Designing a minibinder against flagellar protein FliT

How does a small protein cover a surface where oily and charged side chains lie side by side? That is the problem posed by this largely helical site on flagellar protein FliT from Paraburkholderia, where leucine, valine, isoleucine, methionine and tyrosine mingle with lysine and glutamate. The structures and effects described here all come from a structure prediction model, and real binding may differ.

Target sequence: MTVDGYTLALAKRNGDAADSWKSYARQLEQELVNAKAGLEAMKALKDVVISELAKLDPNHHLMVKENQQNIIHRAYVAYGKPKS

Starting binder sequence: SSAARLSATVRRLLRRIRRFLARNPDARRIFRRIFRRIFRRLRRDGGPPPSPSDIISVMAEALLEILAA

Folding the sequences together gives this model.
């Protein structure tokens, strides 16, 4: 949830600027926590899908971690992101 | 039946992926683009229809590519 600029301006005008900045900082911190949780959830979902694939085809090339990392690495290169 | 059980597995995984992507609209758009690209490779001319494991491997590959994005 984003605090709008009009609300922030009103808080400052009433002499309550310190509480407004503290509230804004807490909101940004929560957004970071939510983003990290979203990344972890996506990793867990990927693990579930790979686990189901292993049940159907235990010799599938995606069972090898290096092959998974090669897909990630190629995608990093394609999106212009450095490896590391 | 075995075919029904395998189809249920694919549907269950797709529903789980869809629920996660409902909270992440940008990831949903990227996932659909990658999934269609990879799935198209599996449906080459003259090839057999994709198996449940082929479909699940496309899901895995798409999720791996999104993790890189």
């Amino acid at each position: 949830m984003t605090v709008d600029g009009y609300t922030l301006a009103l808080a400052k005008r009433n002499g309550d600027a310190a509480d407004s900045w503290k509230s804004y900082a807490r909101q940004l911190e929560q957004e970071l926590v939510n983003a990290k949780a979203g990344l972890e959830a996506m990793k867990a979902l990927k693990d579930v899908v790979i686990s189901e694939l292993a049940k159907l085809d235990p010799n599938h090339h995606l069972m090898v971690k290096e092959n998974q990392q090669n897909i990630i690495h190629r995608a990093y290169v394609a999106y212009g992101k450095p490896k590391s | 039946s075995s075919a029904a059980r395998l189809s249920a597995t694919v549907r269950r995984l797709l529903r789980r992926i869809r629920r996660f992507l409902a909270r992440n609209p940008d990831a949903r758009r990227i996932f659909r683009r990658i999934f269609r690209r990879i799935f198209r490779r599996l449906r080459r001319d003259g090839g057999p229809p994709p198996s449940p494991s082929d479909i699940i491997s496309v899901m895995a590959e798409a999720l791996l590519e999104i993790l890189a994005a």

The binder has 69 residues and initially meets the target through helix 1, helix 3 and its last residue. Each mutant is made from the working design, meaning the best one so far, and is compared with it. Substitutions are always in the binder.

Q: Binder L13, in helix 1, rests against target E52. What verdict would you give L13K for binding the target?

A: Unfavourable; predicted binding goes down. The model cannot place the mutant reliably on the target. Although lysine could in principle pair with a glutamate, leucine's nonpolar bulk seems to be worth more here. The starting sequence remains the working design.

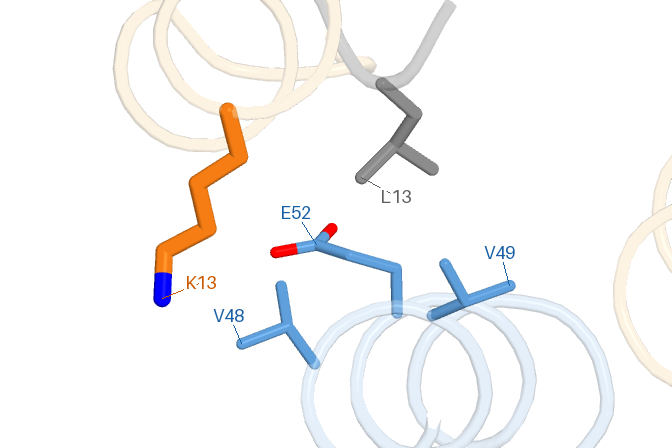
L13K is overlaid on the earlier design's pose, with the old side chain in gray, the new one in orange and target V48, V49 and E52 in blue. Only one of the repeated predictions is pictured each time, with dashes for its possible hydrogen bonds; the text follows the consensus of the predictions, so the two can differ.

Q: L13D puts aspartate in place of the same leucine beside target E52. Is that bad news for binding?

A: Yes, predicted binding suffers, and no dependable complex emerges. Aspartate may repel target E52, but since both charges fare worse, the simpler inference is that this position needs a hydrophobic side chain. L13 stays.

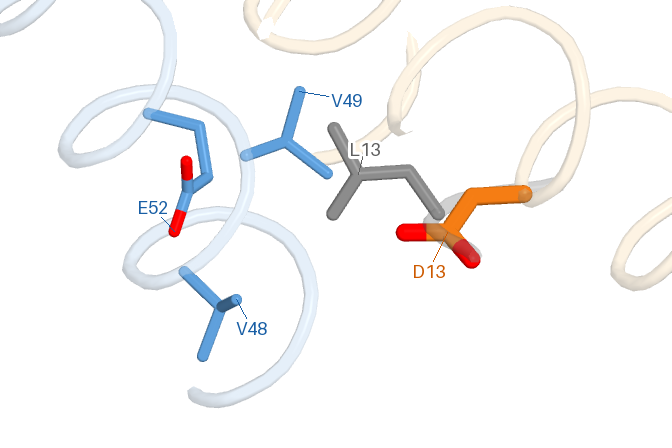
L13D is overlaid on the earlier pose beside target V48, V49 and E52.

Q: Binder E61, in helix 3, touches target I71, while the terminal A69 touches target Y79 and makes a backbone hydrogen bond to target K81. Would E61D+A69N help or hurt the interaction?

A: Hurt, the model predicts, and the docking becomes uncertain. The shorter aspartate may not reach target I71, or polar asparagine may suit the tyrosine ring poorly. The two effects cannot be separated, and neither substitution is kept.

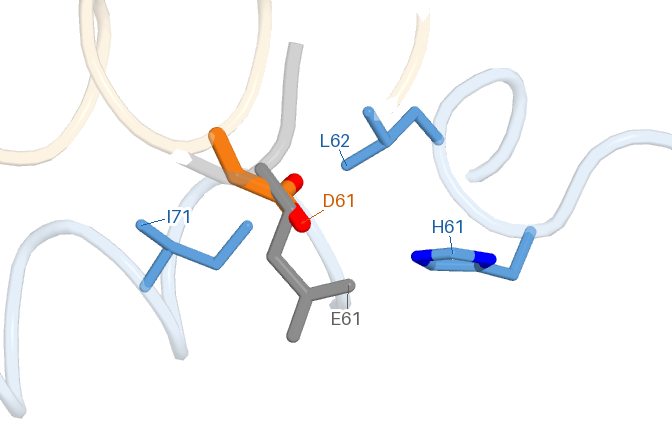
E61D is shown with target H61, L62 and I71.

Q: Near the end of helix 3, binder I66 contacts target M42, and binder A68 sits against target I72, A75 and Y76. What is your verdict on I66K+A68G?

A: Unfavourable; binding is expected to fall, and the mutant has no clear placement. Lysine brings a charge to a nonpolar contact, while glycine removes a methyl group and can loosen a helix. This pair alone cannot show which matters, and it is set aside.

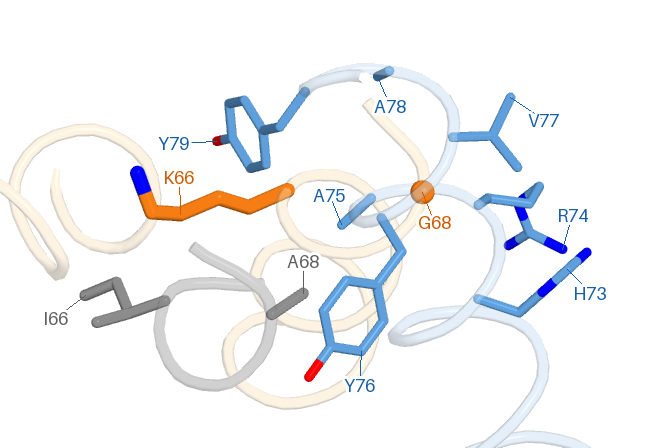
I66K+A68G is overlaid on the earlier pose, with target H73 through Y79 drawn.

Q: Binder L63, in helix 3, nestles among target L45, K46 and V49. Is L63Y bad news for binding?

A: Yes, modelled binding suffers, with no trustworthy bound arrangement. A rigid ring tipped with a hydroxyl is probably too large or too polar for a space that accommodates leucine. L63 is retained.

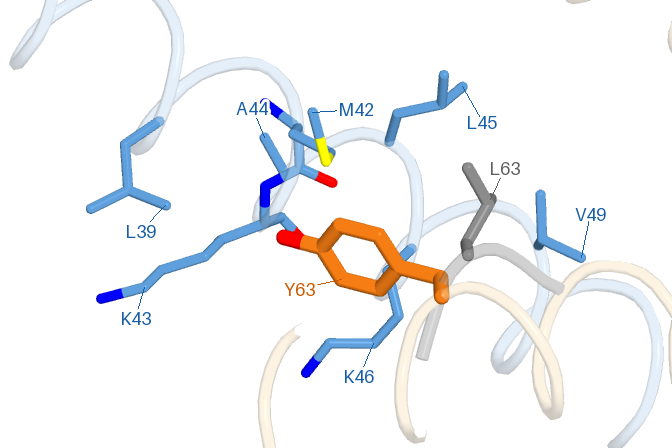
L63Y is overlaid on the earlier pose among target residues including M42, L45, K46 and V49.

Q: Binder F20, in helix 1, lies across target A41, M42 and L45. Would F20I help or hurt?

A: It is predicted to hurt, leaving the binder's position in doubt. Isoleucine is still hydrophobic, so the loss suggests that this patch needs the reach and broad face of the phenylalanine ring. F20 stays.

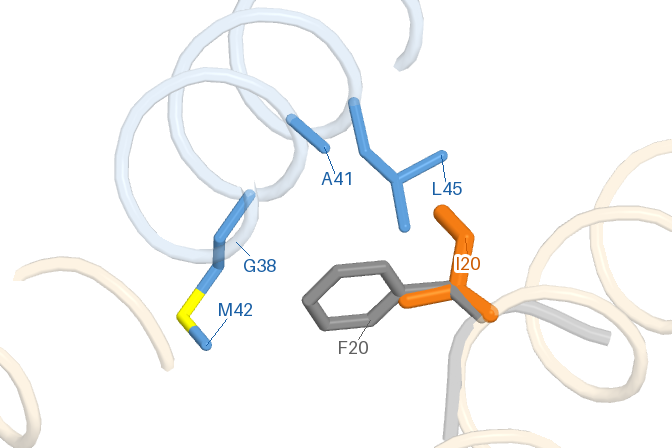
F20I is overlaid on the earlier pose with target G38, A41, M42 and L45.

Q: Binder L67, in helix 3, contacts target M42, K43 and K46. How would you judge L67D?

A: Unfavourable; computed binding goes down, and the model finds no convincing fit. The lysines might seem to invite an acid, but each carries its charge at the end of a hydrocarbon chain. Leucine probably uses those chains and the methionine as a nonpolar surface, and it is kept.

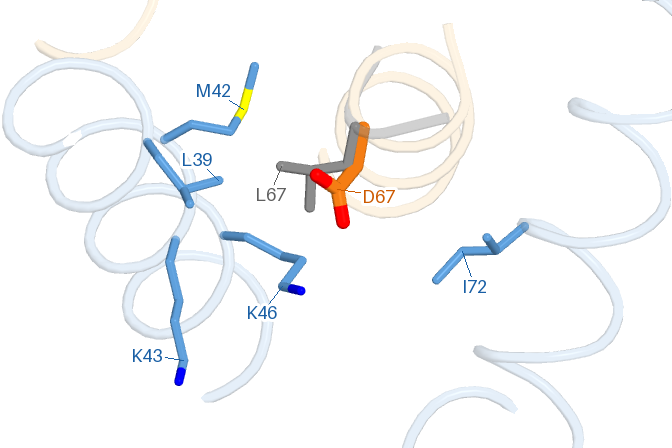
L67D is shown with target L39, M42, K43, K46 and I72.

Q: Binder E65, in helix 3, leans on target A75. Is E65P bad news for binding?

A: Yes, binding is expected to suffer, and the complex is poorly defined. Proline lacks the backbone amide hydrogen that a helix uses for hydrogen bonding, so it may distort the stretch carrying binder L63, L64 and L67. The substitution is dropped.

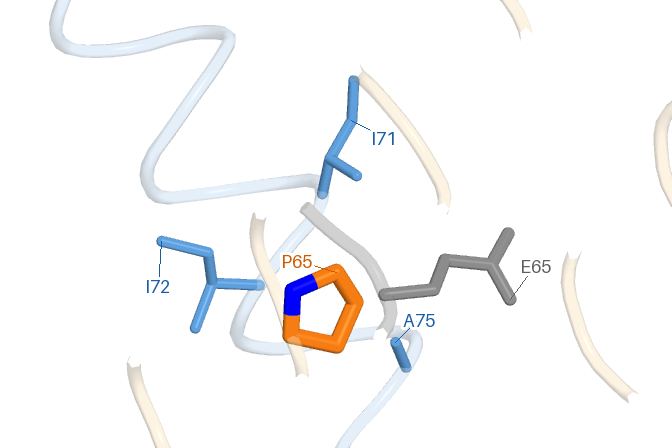
E65P is shown with target I71, I72 and A75.

Q: Binder L64, in helix 3, reaches target K46, Q68, I71 and I72. Would L64A help or hurt the interaction?

A: Hurt, according to the prediction, which no longer settles on a binding mode. Alanine suits helices well, so the likely cost is lost packing: a methyl group cannot span these parts of the target as leucine does. L64 remains.

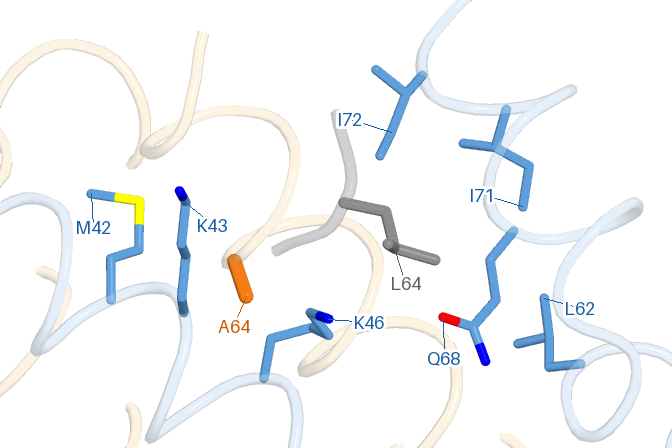
L64A is overlaid on the earlier pose among target residues including K46, Q68, I71 and I72.

Q: Binder M59, in helix 3, only grazes target V49. What verdict would you give M59F?

A: Unfavourable; predicted binding drops, and the mutant cannot be docked with any certainty. So slight a contact does not explain the result, though a stiff ring might disturb packing where flexible methionine fits. M59 stays.

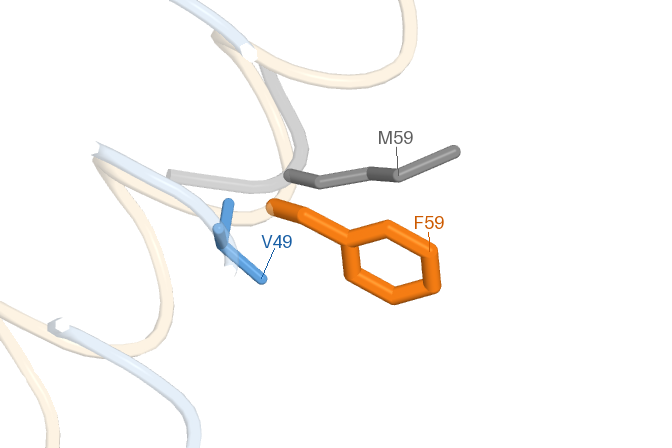
M59F is shown with target V49.

Q: Binder A69, just beyond helix 3, touches target Y79 and has a backbone hydrogen bond to target K81. Is A69M bad news for binding?

A: No, very good news: predicted binding rises by a large margin. M69 still lies against target Y79, although the hydrogen bond is gone. A longer, polarizable, sulfur-containing side chain plausibly covers the aromatic ring better than alanine does. A69M enters the working design.

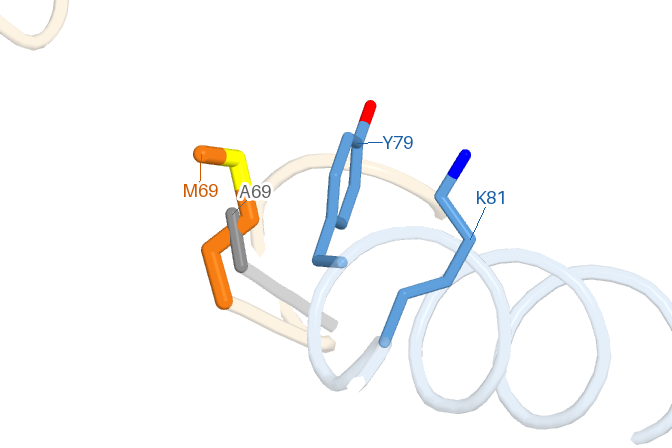
A69M is shown with target Y79 and K81.

Q: Binder I56, in helix 3, meets target L53. Would I56F help or hurt?

A: Hurt, by the model's estimate, even though F56 reaches target V49, E52, L53 and L56. Contacts along helix 1 change too: binder L6 trades target L56 for E52, binder L13 leaves target E52 for A41 and A44, and binder R16 loses target V48. The ring appears to gain its own contacts by pushing helix 1 out of its preferred position. I56 is retained.

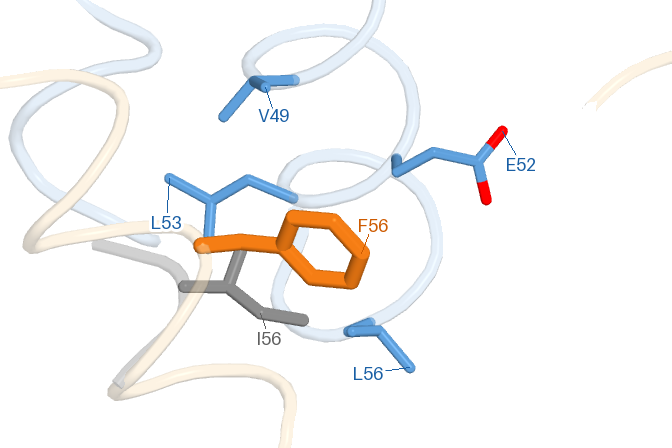
I56F is shown with target V49, E52, L53 and L56.

Q: Binder A68, at the end of helix 3, sits against target I72, A75 and Y76. What is your verdict on A68F?

A: Strongly unfavourable; predicted binding falls a long way, and no reliable complex remains. The helix probably passes too close to the target here to leave room for a phenyl ring. The working design is unchanged.

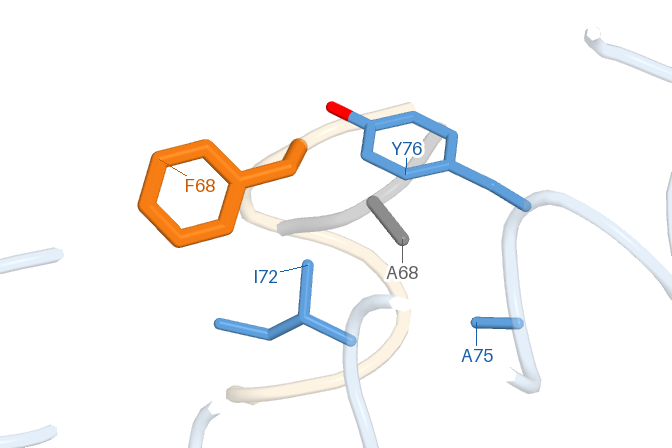
A68F is shown with target I72, A75 and Y76.

Q: Binder L63 lies between helix 3's backbone and target L45, K46 and V49. Is L63K bad news for binding?

A: Yes, computed binding suffers badly, and the binder's placement becomes unclear. Lysine would probably bury a positive charge in a nonpolar patch beside target K46. Taken with L63Y, this suggests a need for both leucine's size and its hydrophobicity, and L63 stays.

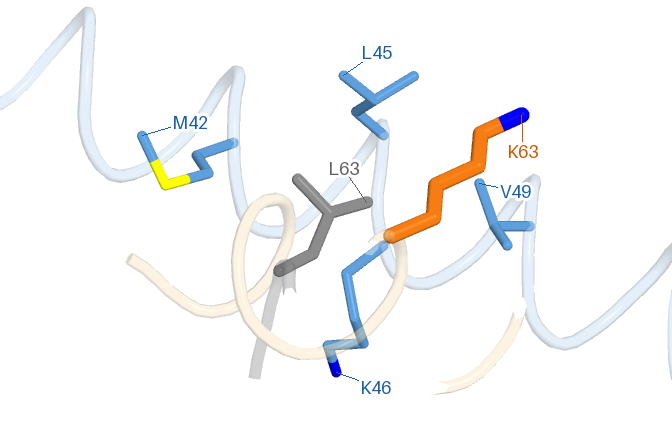
L63K is overlaid on the earlier pose with target M42, L45, K46 and V49.

Q: Binder I66, in helix 3, touches target M42. Would I66L help or hurt the interaction?

A: Help, the model predicts. L66 touches the same methionine, so the contacts alone do not explain the gain. Leucine branches farther from the backbone and generally favours helices more than isoleucine, which may steady this segment or improve its fit. I66L joins A69M in the working design.

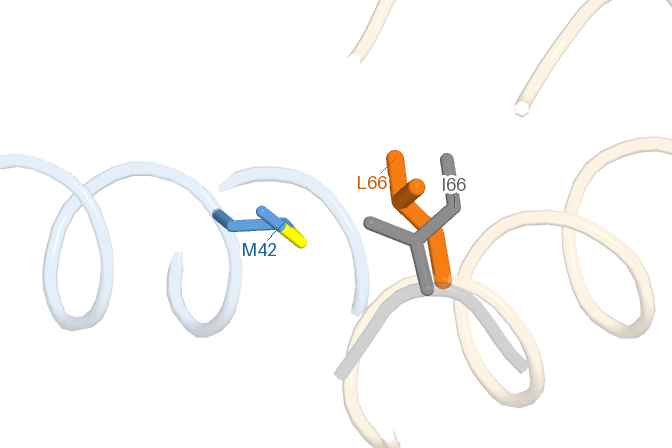
I66L is shown with target M42.

Q: Binder A27, in helix 2, has no consistent contact with the target, while binder A68 meets target I72, A75 and Y76. How would you judge A27Y+A68G?

A: Favourable; predicted binding goes up. Y27 now reaches target M42. G68 gives up alanine's packing but forms a hydrogen bond between its backbone and that of target Y76, and binder E65 loses touch with target A75. Tyrosine may help enclose the methionine, and glycine may let the backbones approach, but neither can be credited alone. Since glycine is compatible with a gain here, I66K becomes the likelier culprit in I66K+A68G, although the surrounding sequence differs. Both A27Y and A68G are carried forward.

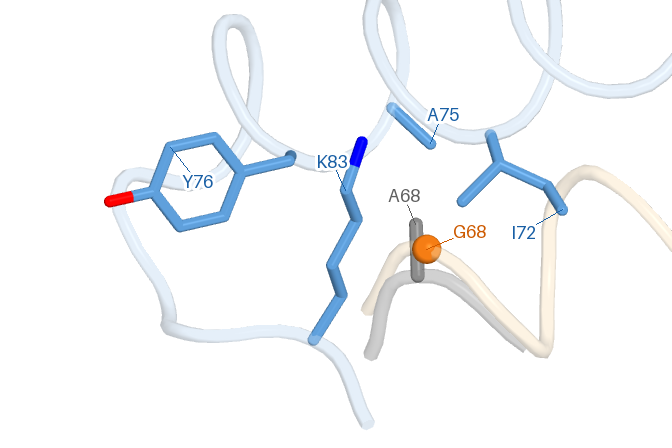
A68G is shown with target I72, A75, Y76 and K83.

Q: Binder R37, in helix 2, makes no lasting contact with the target. Is R37H bad news for binding?

A: No, it is neutral news: predicted binding is about the same. Histidine does not engage the target steadily either, which probably explains the indifference. The working design keeps R37.

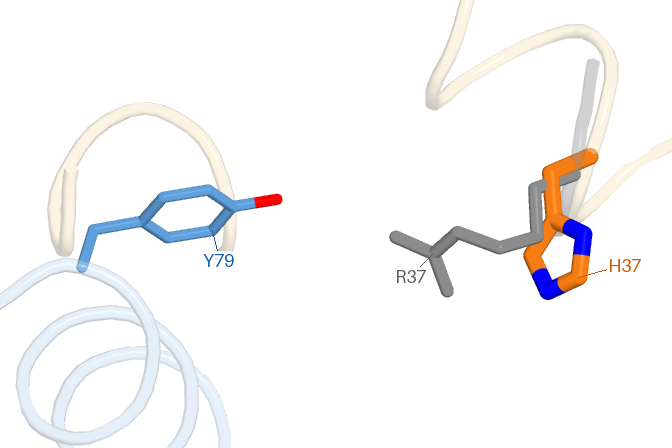
R37H is shown with target Y79.

Q: Binder R16, in helix 1, lies against target V48 in the working design. Would R16A help or hurt?

A: Neither, really; modelled binding hardly moves. A16 loses that contact and only brushes target L45, suggesting that the arginine's packing contributes little. With no clear gain, R16 stays.

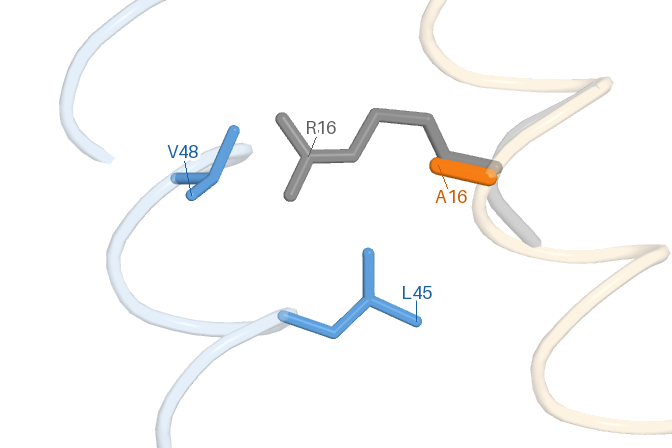
R16A is shown with target L45 and V48.

Q: Binder R12, in helix 1, forms a salt bridge with target E52 in the starting design but only skims it in the working design. What verdict would you give R12Q?

A: Neutral; predicted binding is essentially flat. Q12 has no persistent target contact, while binder R16 picks up target L45. The positive charge at position 12 seems dispensable in this setting, and the substitution is not adopted.

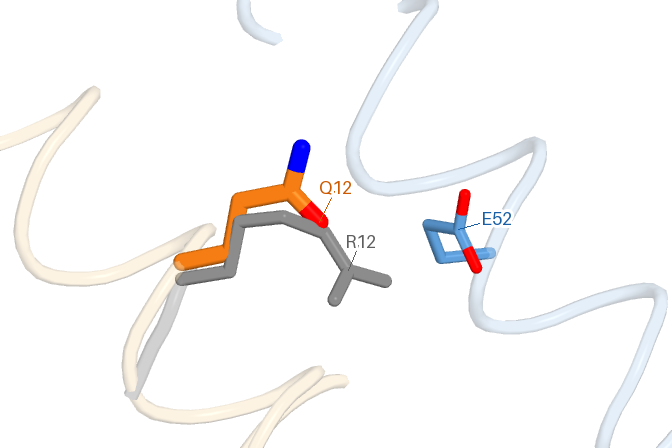
R12Q is shown with target E52.

The best design overall carries A27Y+I66L+A68G+A69M. It is predicted to bind far better than the starting design, and its interface is modelled with confidence.

Final binder sequence: SSAARLSATVRRLLRRIRRFLARNPDYRRIFRRIFRRIFRRLRRDGGPPPSPSDIISVMAEALLELLGM

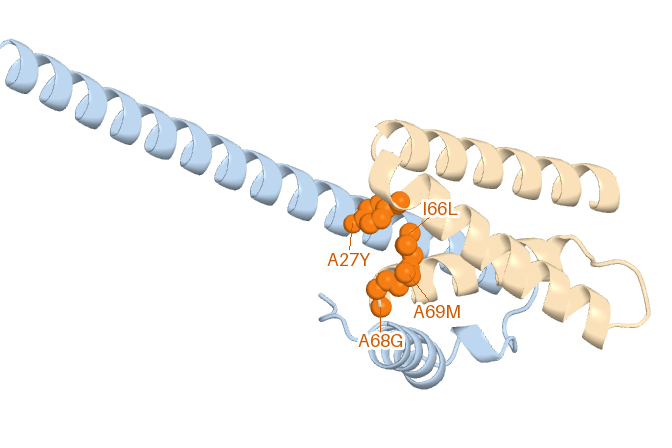
The whole final complex is shown with the target in pale blue, the binder in pale orange and the changed side chains of A27Y+I66L+A68G+A69M as orange spheres.

What does this target want from a binder? The predictions favour a closely fitted hydrophobic face on helix 3: I56 against target L53, L63 against target L45, K46 and V49, L64 spanning target K46 to I71 and I72, and L67 along target M42 and the neighbouring lysines. Helix 1 supports it with nonpolar L13 beside target V49 and E52, and aromatic F20 over target A41, M42 and L45. Target M42 is a meeting point, also touched by binder L66, which is preferred to isoleucine, and by binder Y27.

At the binder's tip, the predictions favour a very small residue at position 68 and methionine at position 69 against target Y79, the substitution with the largest gain. Y27 and G68 are supported only as a pair. Binder positions 12, 16 and 37 each tolerate the one replacement tried.

The predictions argue against charges at binder positions 13, 63 and 67, even where an opposite charge lies nearby, against smaller side chains at 20 and 64, and against proline at 65. They also disfavour aromatic rings at 56, 59, 63 and especially 68, where fitting the available space appears to matter more than adding hydrophobic bulk.